Minibinder variants against a Bacillota polyketide cyclase

The binder covers a largely hydrophobic surface of a polyketide cyclase from Bacillota, where strands form a floor bordered by helices and loops carrying charged and polar groups. The starting design, a 63-residue minibinder, meets this surface mainly through its fourth helix and the loop before it.

Target sequence: MWKFEHTVTTTANAETIWNLYSDISTWVEWDKGIVHASLEGAFVAGTRGLLQPEGQDRLRFELKEVNPLHSFSDVTDMPDAGIQVHFTHHIVETAEGTSVTHKVMITGQNAEDLGPKIGAGMAKGIPHTIEGLVALALERERQHAV

Starting binder sequence: MSINEREAREYVKSLSKEERKEVANIDYIGVLLAQFEGRKSPRVVLANLALVKKYRKMAKELL

Predicted structure:
């Protein structure tokens, strides 16, 4: 098993961030390198979706846990590689602001071999995804400020 | 063929024979993924894993 997490603190509201997570159409705006994202149903546990990185075939994912305003997780199964990749997203309001944490965990028969190899690249990308998410949240809050 | 698949094929063809042997016969996945990593979604890394497996197969075929 290989895992990594990163946390960013922001002045953006938890509701604004949650509205971005739960609206799949925004993922192409804040999850850089993704050019298409869709769900087969509502943003709830068990719903399956598709993600398309630029110039590549689509990845299938499934929402596993959805706790509105707080967290969600999704899983991408990579059977030809012998791994499952778990993405977890947490929002926690604190005295210092809103903490946003993204976690990646790699499991499966090949996780010990592949985890360190692909995980280093995933770990480098996670802070940039959170920064894109937070930047979009702040921009939307500025557009609605009085 | 995807744009990334076309680019991968061109990259492998640009390698020397010794470099193609390295790609075909050692754990190239970590090295190749490092070349495609960076300021993008971690989900892009997963798509690139499938492409890296194609690199290895193509390198073996060109030996």
């Amino acid at each position: 098993m290989w895992k990594f997490e990163h946390t960013v603190t922001t002045t953006a509201n938890a509701e604004t961030i949650w509205n971005l997570y739960s609206d799949i159409s925004t993922w192409v705006e804040w999850d850089k390198g993704i050019v298409h994202a869709s769900l087969e149903g509502a943003f709830v546990a068990g719903t399956r979706g598709l993600l398309q990185p630029e110039g590549q075939d689509r990845l299938r994912f499934e929402l596993k846990e959805v706790n509105p305003l707080h967290s969600f997780s999704d899983v991408t199964d990579m059977p030809d590689a012998g791994i499952q990749v778990h993405f977890t997203h947490h929002i926690v309001e604190t005295a210092e602001g809103t903490s946003v944490t993204h976690k990646v965990m790699i499991t499966g028969q090949n996780a010990e071999d592949l985890g360190p190899k692909i995980g280093a690249g995933m770990a480098k990308g996670i802070p940039h995804t959170i920064e894109g998410l937070v930047a979009l949240a702040l921009e939307r809050e500025r557009q609605h400020a009085v | 063929m995807s744009i990334n698949e076309r680019e991968a094929r061109e990259y492998v063809k640009s390698l020397s024979k010794e470099e193609r042997k390295e790609v075909a016969n050692i754990d190239y996945i970590g090295v190749l993924l490092a070349q495609f990593e960076g300021r993008k979604s971690p989900r892009v890394v997963l798509a690139n894993l499938a492409l890296v497996k194609k690199y290895r197969k193509m390198a073996k075929e060109l030996l």

All structures and binding outcomes here are computed, and none is measured. Each trial edits the incumbent, the best design so far, and is compared with it. Edited residues always belong to the binder.

1. Ala47 to Phe and Leu49 to Phe enlarge two side chains in helix 4. Ala47 rests against target Pro53 and Gln56, and Leu49 against target Met78, Ala81 and Ile118. Predicted binding trails that of the incumbent. The variant cannot be placed reliably on the target, and this trial alone cannot separate the two edits.

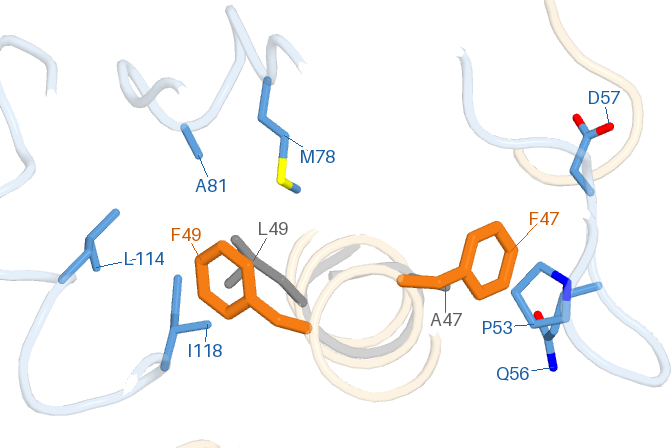
Ala47 to Phe and Leu49 to Phe, with old side chains gray, new ones orange and target residues, including Pro53, Gln56, Met78 and Ile118, blue. Dashes in these pictures mark polar contacts in a single prediction; a bond that most other predictions lack is treated as absent in the text.

2. Leu33 to Ala shortens a helix 3 residue touching target Ile118. Arg43 to Leu replaces a helix 4 residue that forms salt bridges with target Asp31 and Asp74 and lies against Leu51 and Phe87. Computed affinity worsens. No dependable pose emerges. Leaving the aspartates without a positive partner is a plausible cost, though the smaller residue 33 may also matter.

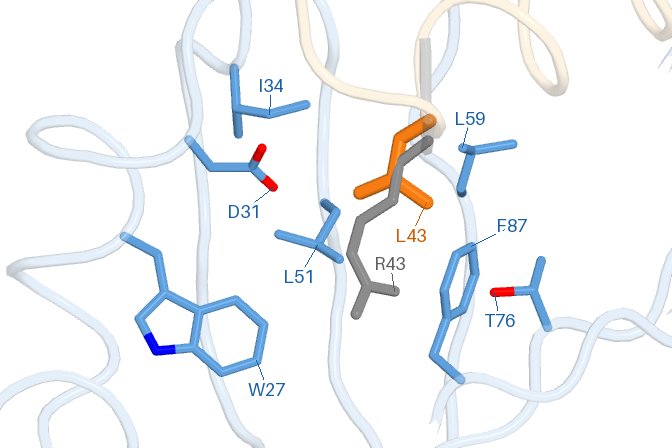
Arg43 to Leu among target Trp27, Asp31, Leu51 and Phe87.

3. Pro42 to Ile and Arg43 to Phe alter the start of helix 4, where the proline meets target Phe87, Met122 and Ile126 and the arginine pairs with the two target aspartates. The modelled effect is strongly unfavorable for binding. The binder's placement is uncertain, but the edits may remove both a good helix starter and a needed charge.

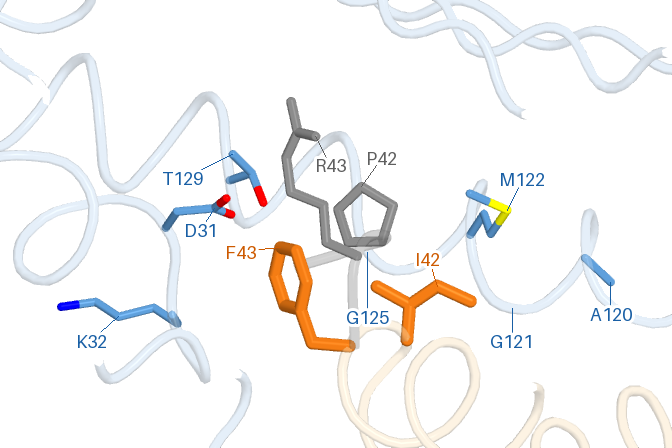
Pro42 to Ile and Arg43 to Phe, laid onto the earlier design's pose, near target Asp31, Met122 and Gly125.

4. Arg39 to Gly and Lys40 to Asn remove two charges from the loop before helix 4. Arg39 leans on target His128, while Lys40 grazes target Lys32, Gly33 and Gly125. Binding is tentatively predicted to be unchanged, and the incumbent stays. Both new residues make only glancing contact, and binder Glu37 loses its salt bridge to target Lys124, suggesting that these peripheral interactions contribute little.

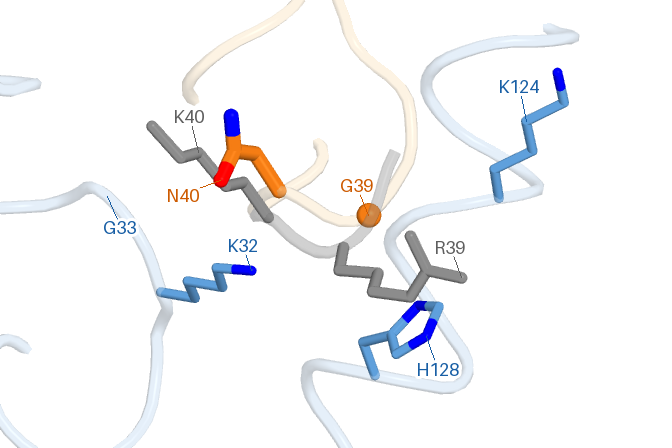
Arg39 to Gly and Lys40 to Asn beside target Lys32, Gly33, Lys124 and His128.

5. Leu49 to Phe, alone, changes the residue lying against target Met78, Ala81 and Ile118. Computed affinity seems about the same, so the edit is not kept. The ring holds on to target Ala81 and Ile118 but leaves Met78. This patch apparently accepts a larger hydrophobic group without rewarding it.

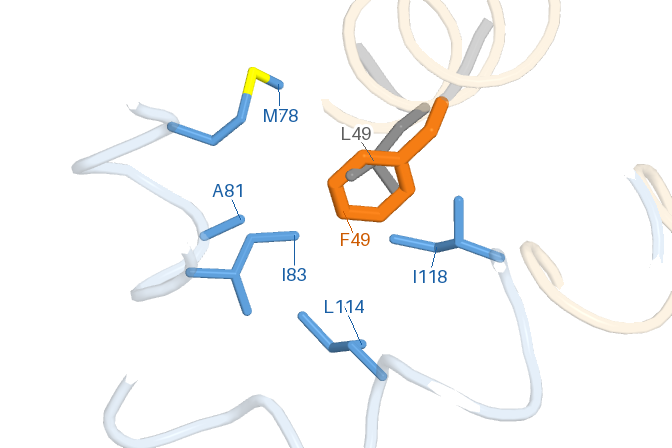
Leu49 to Phe with target Met78, Ala81 and Ile118.

6. Gly30 to Leu adds a side chain at a helix 3 position with no steady target contact, and Pro42 to Ile replaces the proline against target Phe87, Met122 and Ile126. The pair is predicted to hurt binding. There is no trustworthy pose to inspect. Both variants carrying Ile42 fare poorly, which hints that proline suits this position, although neither isolates it.

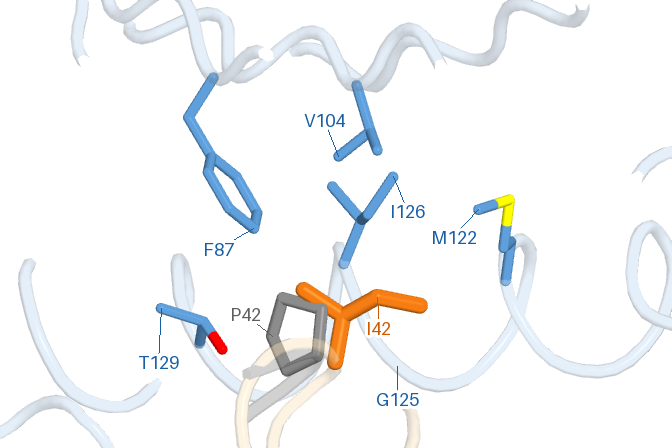
Pro42 to Ile near target Phe87, Met122 and Ile126.

7. Ala47 to Phe, alone, puts a ring where a methyl group touches target Pro53 and Gln56. Modelled binding falls behind that of the incumbent. Without a reliable pose, contacts cannot explain why. Since Leu49 to Phe is neutral, Phe47 probably accounts for the loss in trial 1.

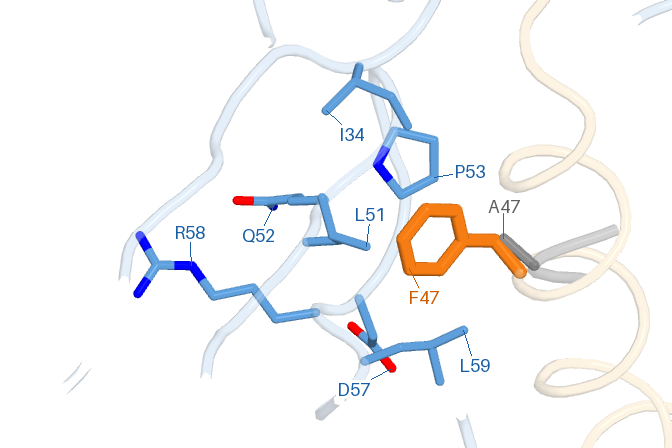
Ala47 to Phe with target Ile34, Leu51, Pro53 and Leu59.

8. Ala47 to Phe is paired with Lys53 to Met, further along helix 4. The alanine touches target Pro53 and Gln56, and the lysine target Ala81. Predicted affinity improves greatly, and both edits pass into the new incumbent. Phe47 fills a mostly hydrophobic pocket of target Ile34, Leu51, Gln52, Pro53 and Leu59. Met53 stays on target Ala81, and binder Lys54 gains a salt bridge to target Asp80. Only Met53 distinguishes this variant from trial 7, so an uncharged residue there may let the helix seat the ring. Met53 is not tested without Phe47.

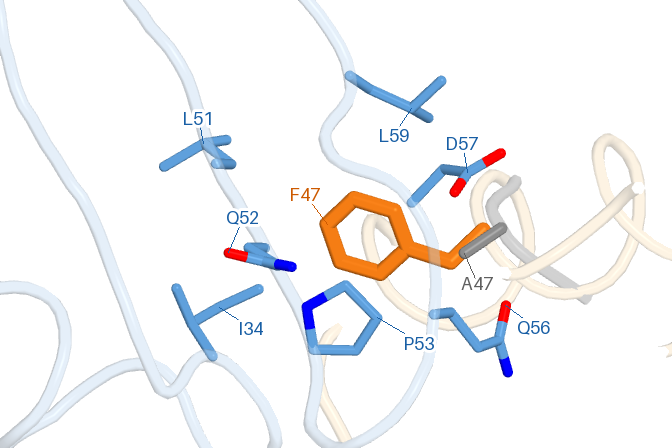
Ala47 to Phe amid target Ile34, Leu51, Gln52, Pro53 and Leu59.

9. Ser41 to Tyr replaces a loop residue that hydrogen-bonds to target Asp31 and, backbone to backbone, to target Lys32. The computed effect is favorable for binding, and Tyr41 is carried forward. The tyrosine gives up those bonds to lie against target Lys32 and His128, while binder Arg43 gains packing against target Asp31. Covering more of this rim probably outweighs the lost bonds.

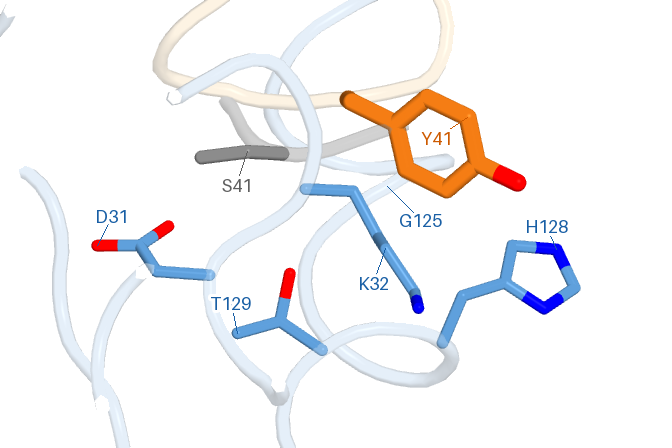
Ser41 to Tyr beside target Asp31, Lys32 and His128.

10. Ile26 to Val trims a helix 3 residue that only brushes target Asn110, Asp113 and Lys117, and Leu49 to Ser replaces one resting on target Met78 and Ile118. Binding is predicted to be sharply reduced. The complex has no well-defined pose. A small polar residue on a patch that accepts leucine or phenylalanine is the likelier cause, but the edits are not separated.

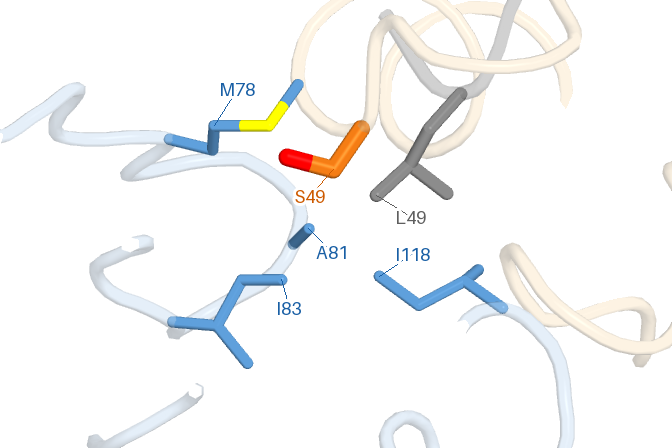
Leu49 to Ser, laid onto the earlier design's pose, with target Met78, Ala81, Ile83 and Ile118.

11. Phe47 to Leu replaces the ring held among target Ile34, Leu51, Pro53 and Leu59. Modelled affinity comes out far lower than the incumbent's. Leucine keeps target Pro53 and Leu59 but no longer reaches Ile34 or Leu51. Hydrophobic character alone appears insufficient when part of the pocket is left unfilled.

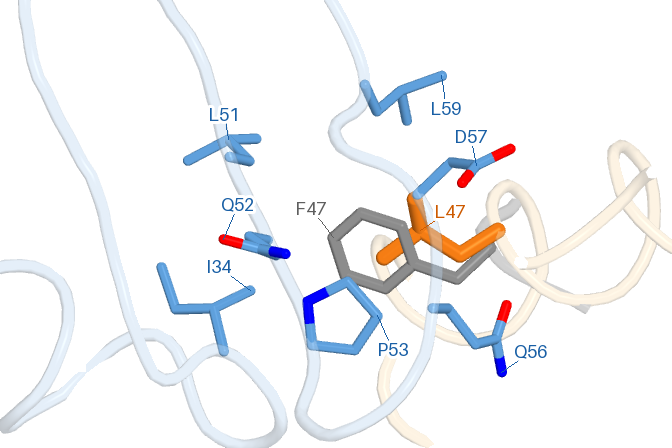
Phe47 to Leu with target Ile34, Leu51, Pro53 and Leu59.

12. Tyr41 to Gln exchanges the ring against target Lys32 and His128 for a flexible amide. The edit is predicted to be neutral for binding, and tyrosine stays. Glutamine keeps both contacts and hydrogen-bonds to the side chain and backbone of target Thr129. Reaching this rim seems to count for more than being aromatic.

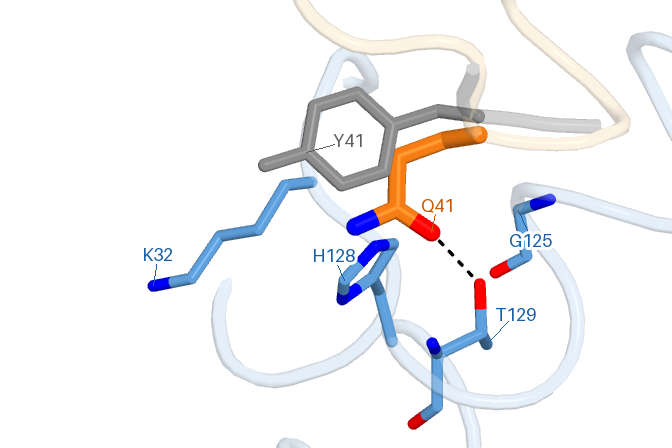
Tyr41 to Gln near target Lys32, His128 and Thr129.

13. Asn4 to Tyr changes a helix 1 residue that hydrogen-bonds with target Asp57, and Met53 to Lys restores a charge where methionine touches target Asp80 and Ala81. Expected binding falls far short of the incumbent's. No pose is reliable. Lys53 again accompanies Phe47, as in trial 7, which may explain the drop, although losing Asn4 could contribute.

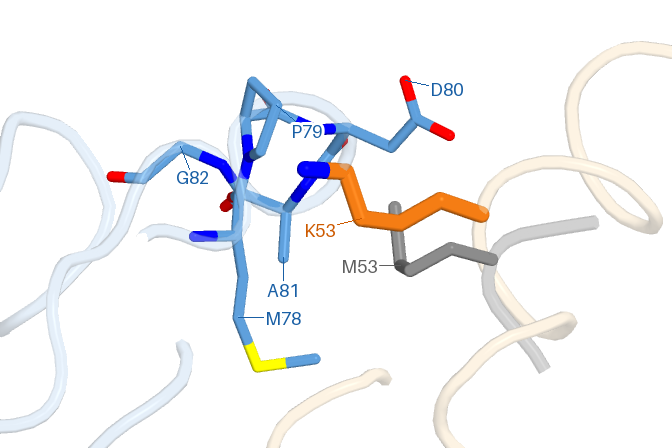
Met53 to Lys, laid onto the earlier design's pose, beside target Met78, Asp80 and Ala81.

14. Tyr41 to His puts a smaller ring at the position touching target Lys32 and His128. Computed affinity worsens greatly. Histidine instead hydrogen-bonds to target Asp31 and touches Ile34, while binder Ile3 and Asn4 lose backbone hydrogen bonds to target Asp57. The original serine makes similar local contacts, so the trouble may be that fitting a ring there shifts the binder.

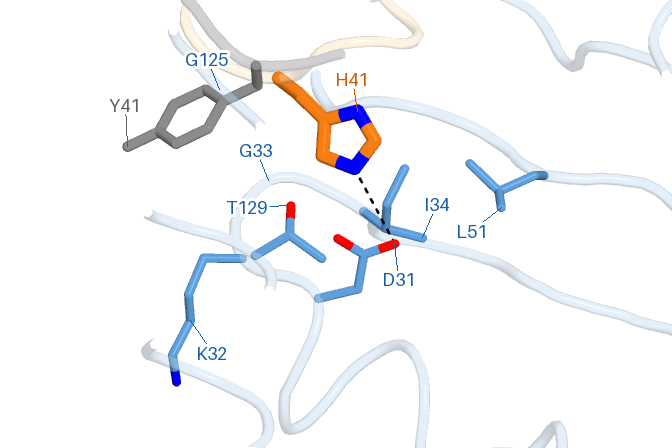
Tyr41 to His with target Asp31, Lys32 and Ile34.

15. Phe47 to Gln and Met53 to Leu change the ring against target Ile34, Leu51, Pro53 and Leu59 and the methionine against target Asp80 and Ala81. The predicted effect is unfavorable for binding. Gln47 loses target Ile34 and Leu51 but hydrogen-bonds to the backbone of target Asp57 and Arg58. Leu53 keeps methionine's partners, while binder Lys54 loses its salt bridge to target Asp80. Either edit could be responsible.

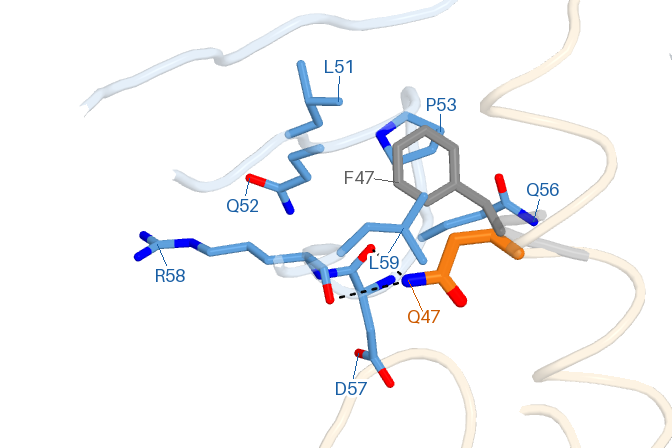
Phe47 to Gln beside target Pro53, Asp57, Arg58 and Leu59.

16. Glu7 to Leu in helix 1 and Lys57 to Glu in helix 4 replace residues with no lasting target contact. Binding is predicted to improve, and both edits join the incumbent. Leu7 just grazes target Gly55, and Glu57 sits near the like charge of target Asp80. These contacts do not explain the gain, which might arise within the binder's own fold.

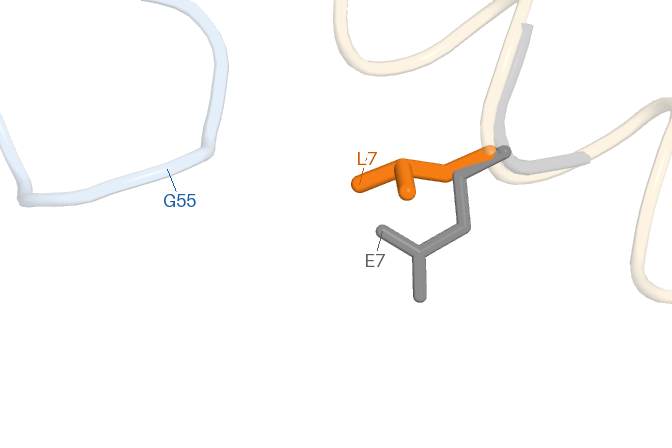
Glu7 to Leu near target Gly55.

17. Tyr41 to Ser and Phe47 to Gln remove two rings, the first touching target Lys32 and His128, the second target Ile34, Leu51, Pro53 and Leu59. Modelled affinity seems about the same, and the incumbent stays. Ser41 regains its hydrogen bonds to target Asp31 and Lys32. Gln47 touches target Pro53, Gln56 and Leu59 and bonds to the backbone of Asp57. Polar bonds may offset lost packing, an option Leu47 lacks, though contacts alone do not reconcile this result with trials 9 and 15.

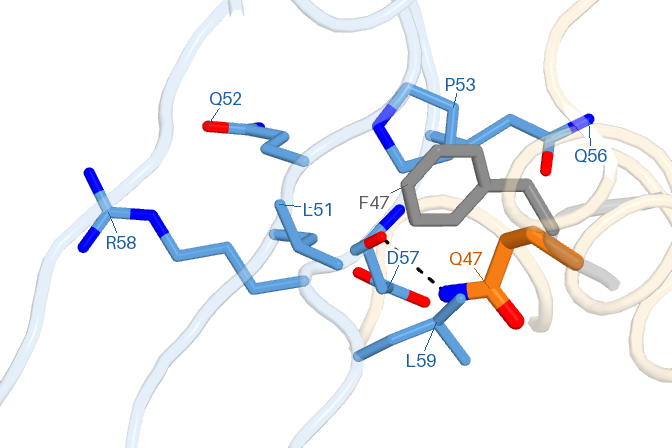
Phe47 to Gln with target Pro53, Gln56, Asp57 and Leu59.

The best design overall is that of trial 16, predicted to bind far better than the start. It carries Glu7 to Leu, Ser41 to Tyr, Ala47 to Phe, Lys53 to Met and Lys57 to Glu.

Final binder sequence: MSINERLAREYVKSLSKEERKEVANIDYIGVLLAQFEGRKYPRVVLFNLALVMKYREMAKELL

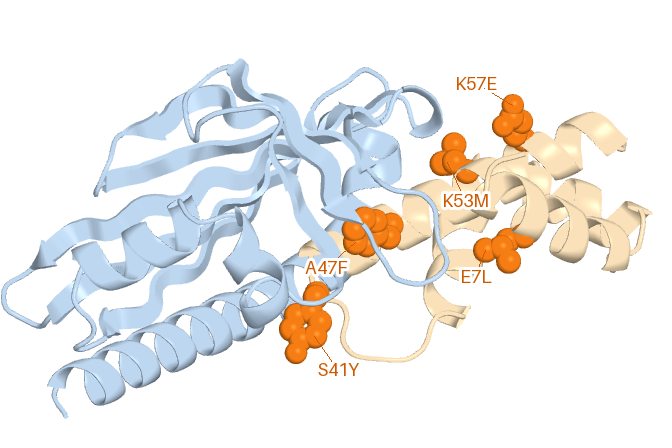
The whole final complex, with the target pale blue, the binder pale orange and side chains that differ from the start as orange spheres.

The predictions favor a binder whose fourth helix carries the interface, with Pro42, Val45, Leu46 and Leu49 covering the hydrophobic surface around target Met78, Phe87, Ile118 and Met122, and Arg43 pairing with target Asp31 and Asp74. At the edge, binder Asn4 hydrogen-bonds with target Asp57. Support for binder Val45 and Leu46 comes only from contacts, and Asn4, Pro42 and Arg43 are changed only in paired edits.

At binder position 47 they favor phenylalanine, reaching target Ile34 and Leu51, together with methionine at binder position 53. Glutamine at 47 holds level in one combination only. Binder position 41 does best with tyrosine or glutamine spanning target Lys32 and His128, and position 49 accepts leucine or phenylalanine. Binder Leu7 and Glu57 are favored as a pair, for unclear reasons.

The binder choices most clearly disfavored are leucine at 47, histidine at 41 and lysine at 53 alongside Phe47. On the weaker evidence of paired edits, the predictions also argue against a hydrophobic replacement for Arg43, isoleucine at 42 and serine at 49.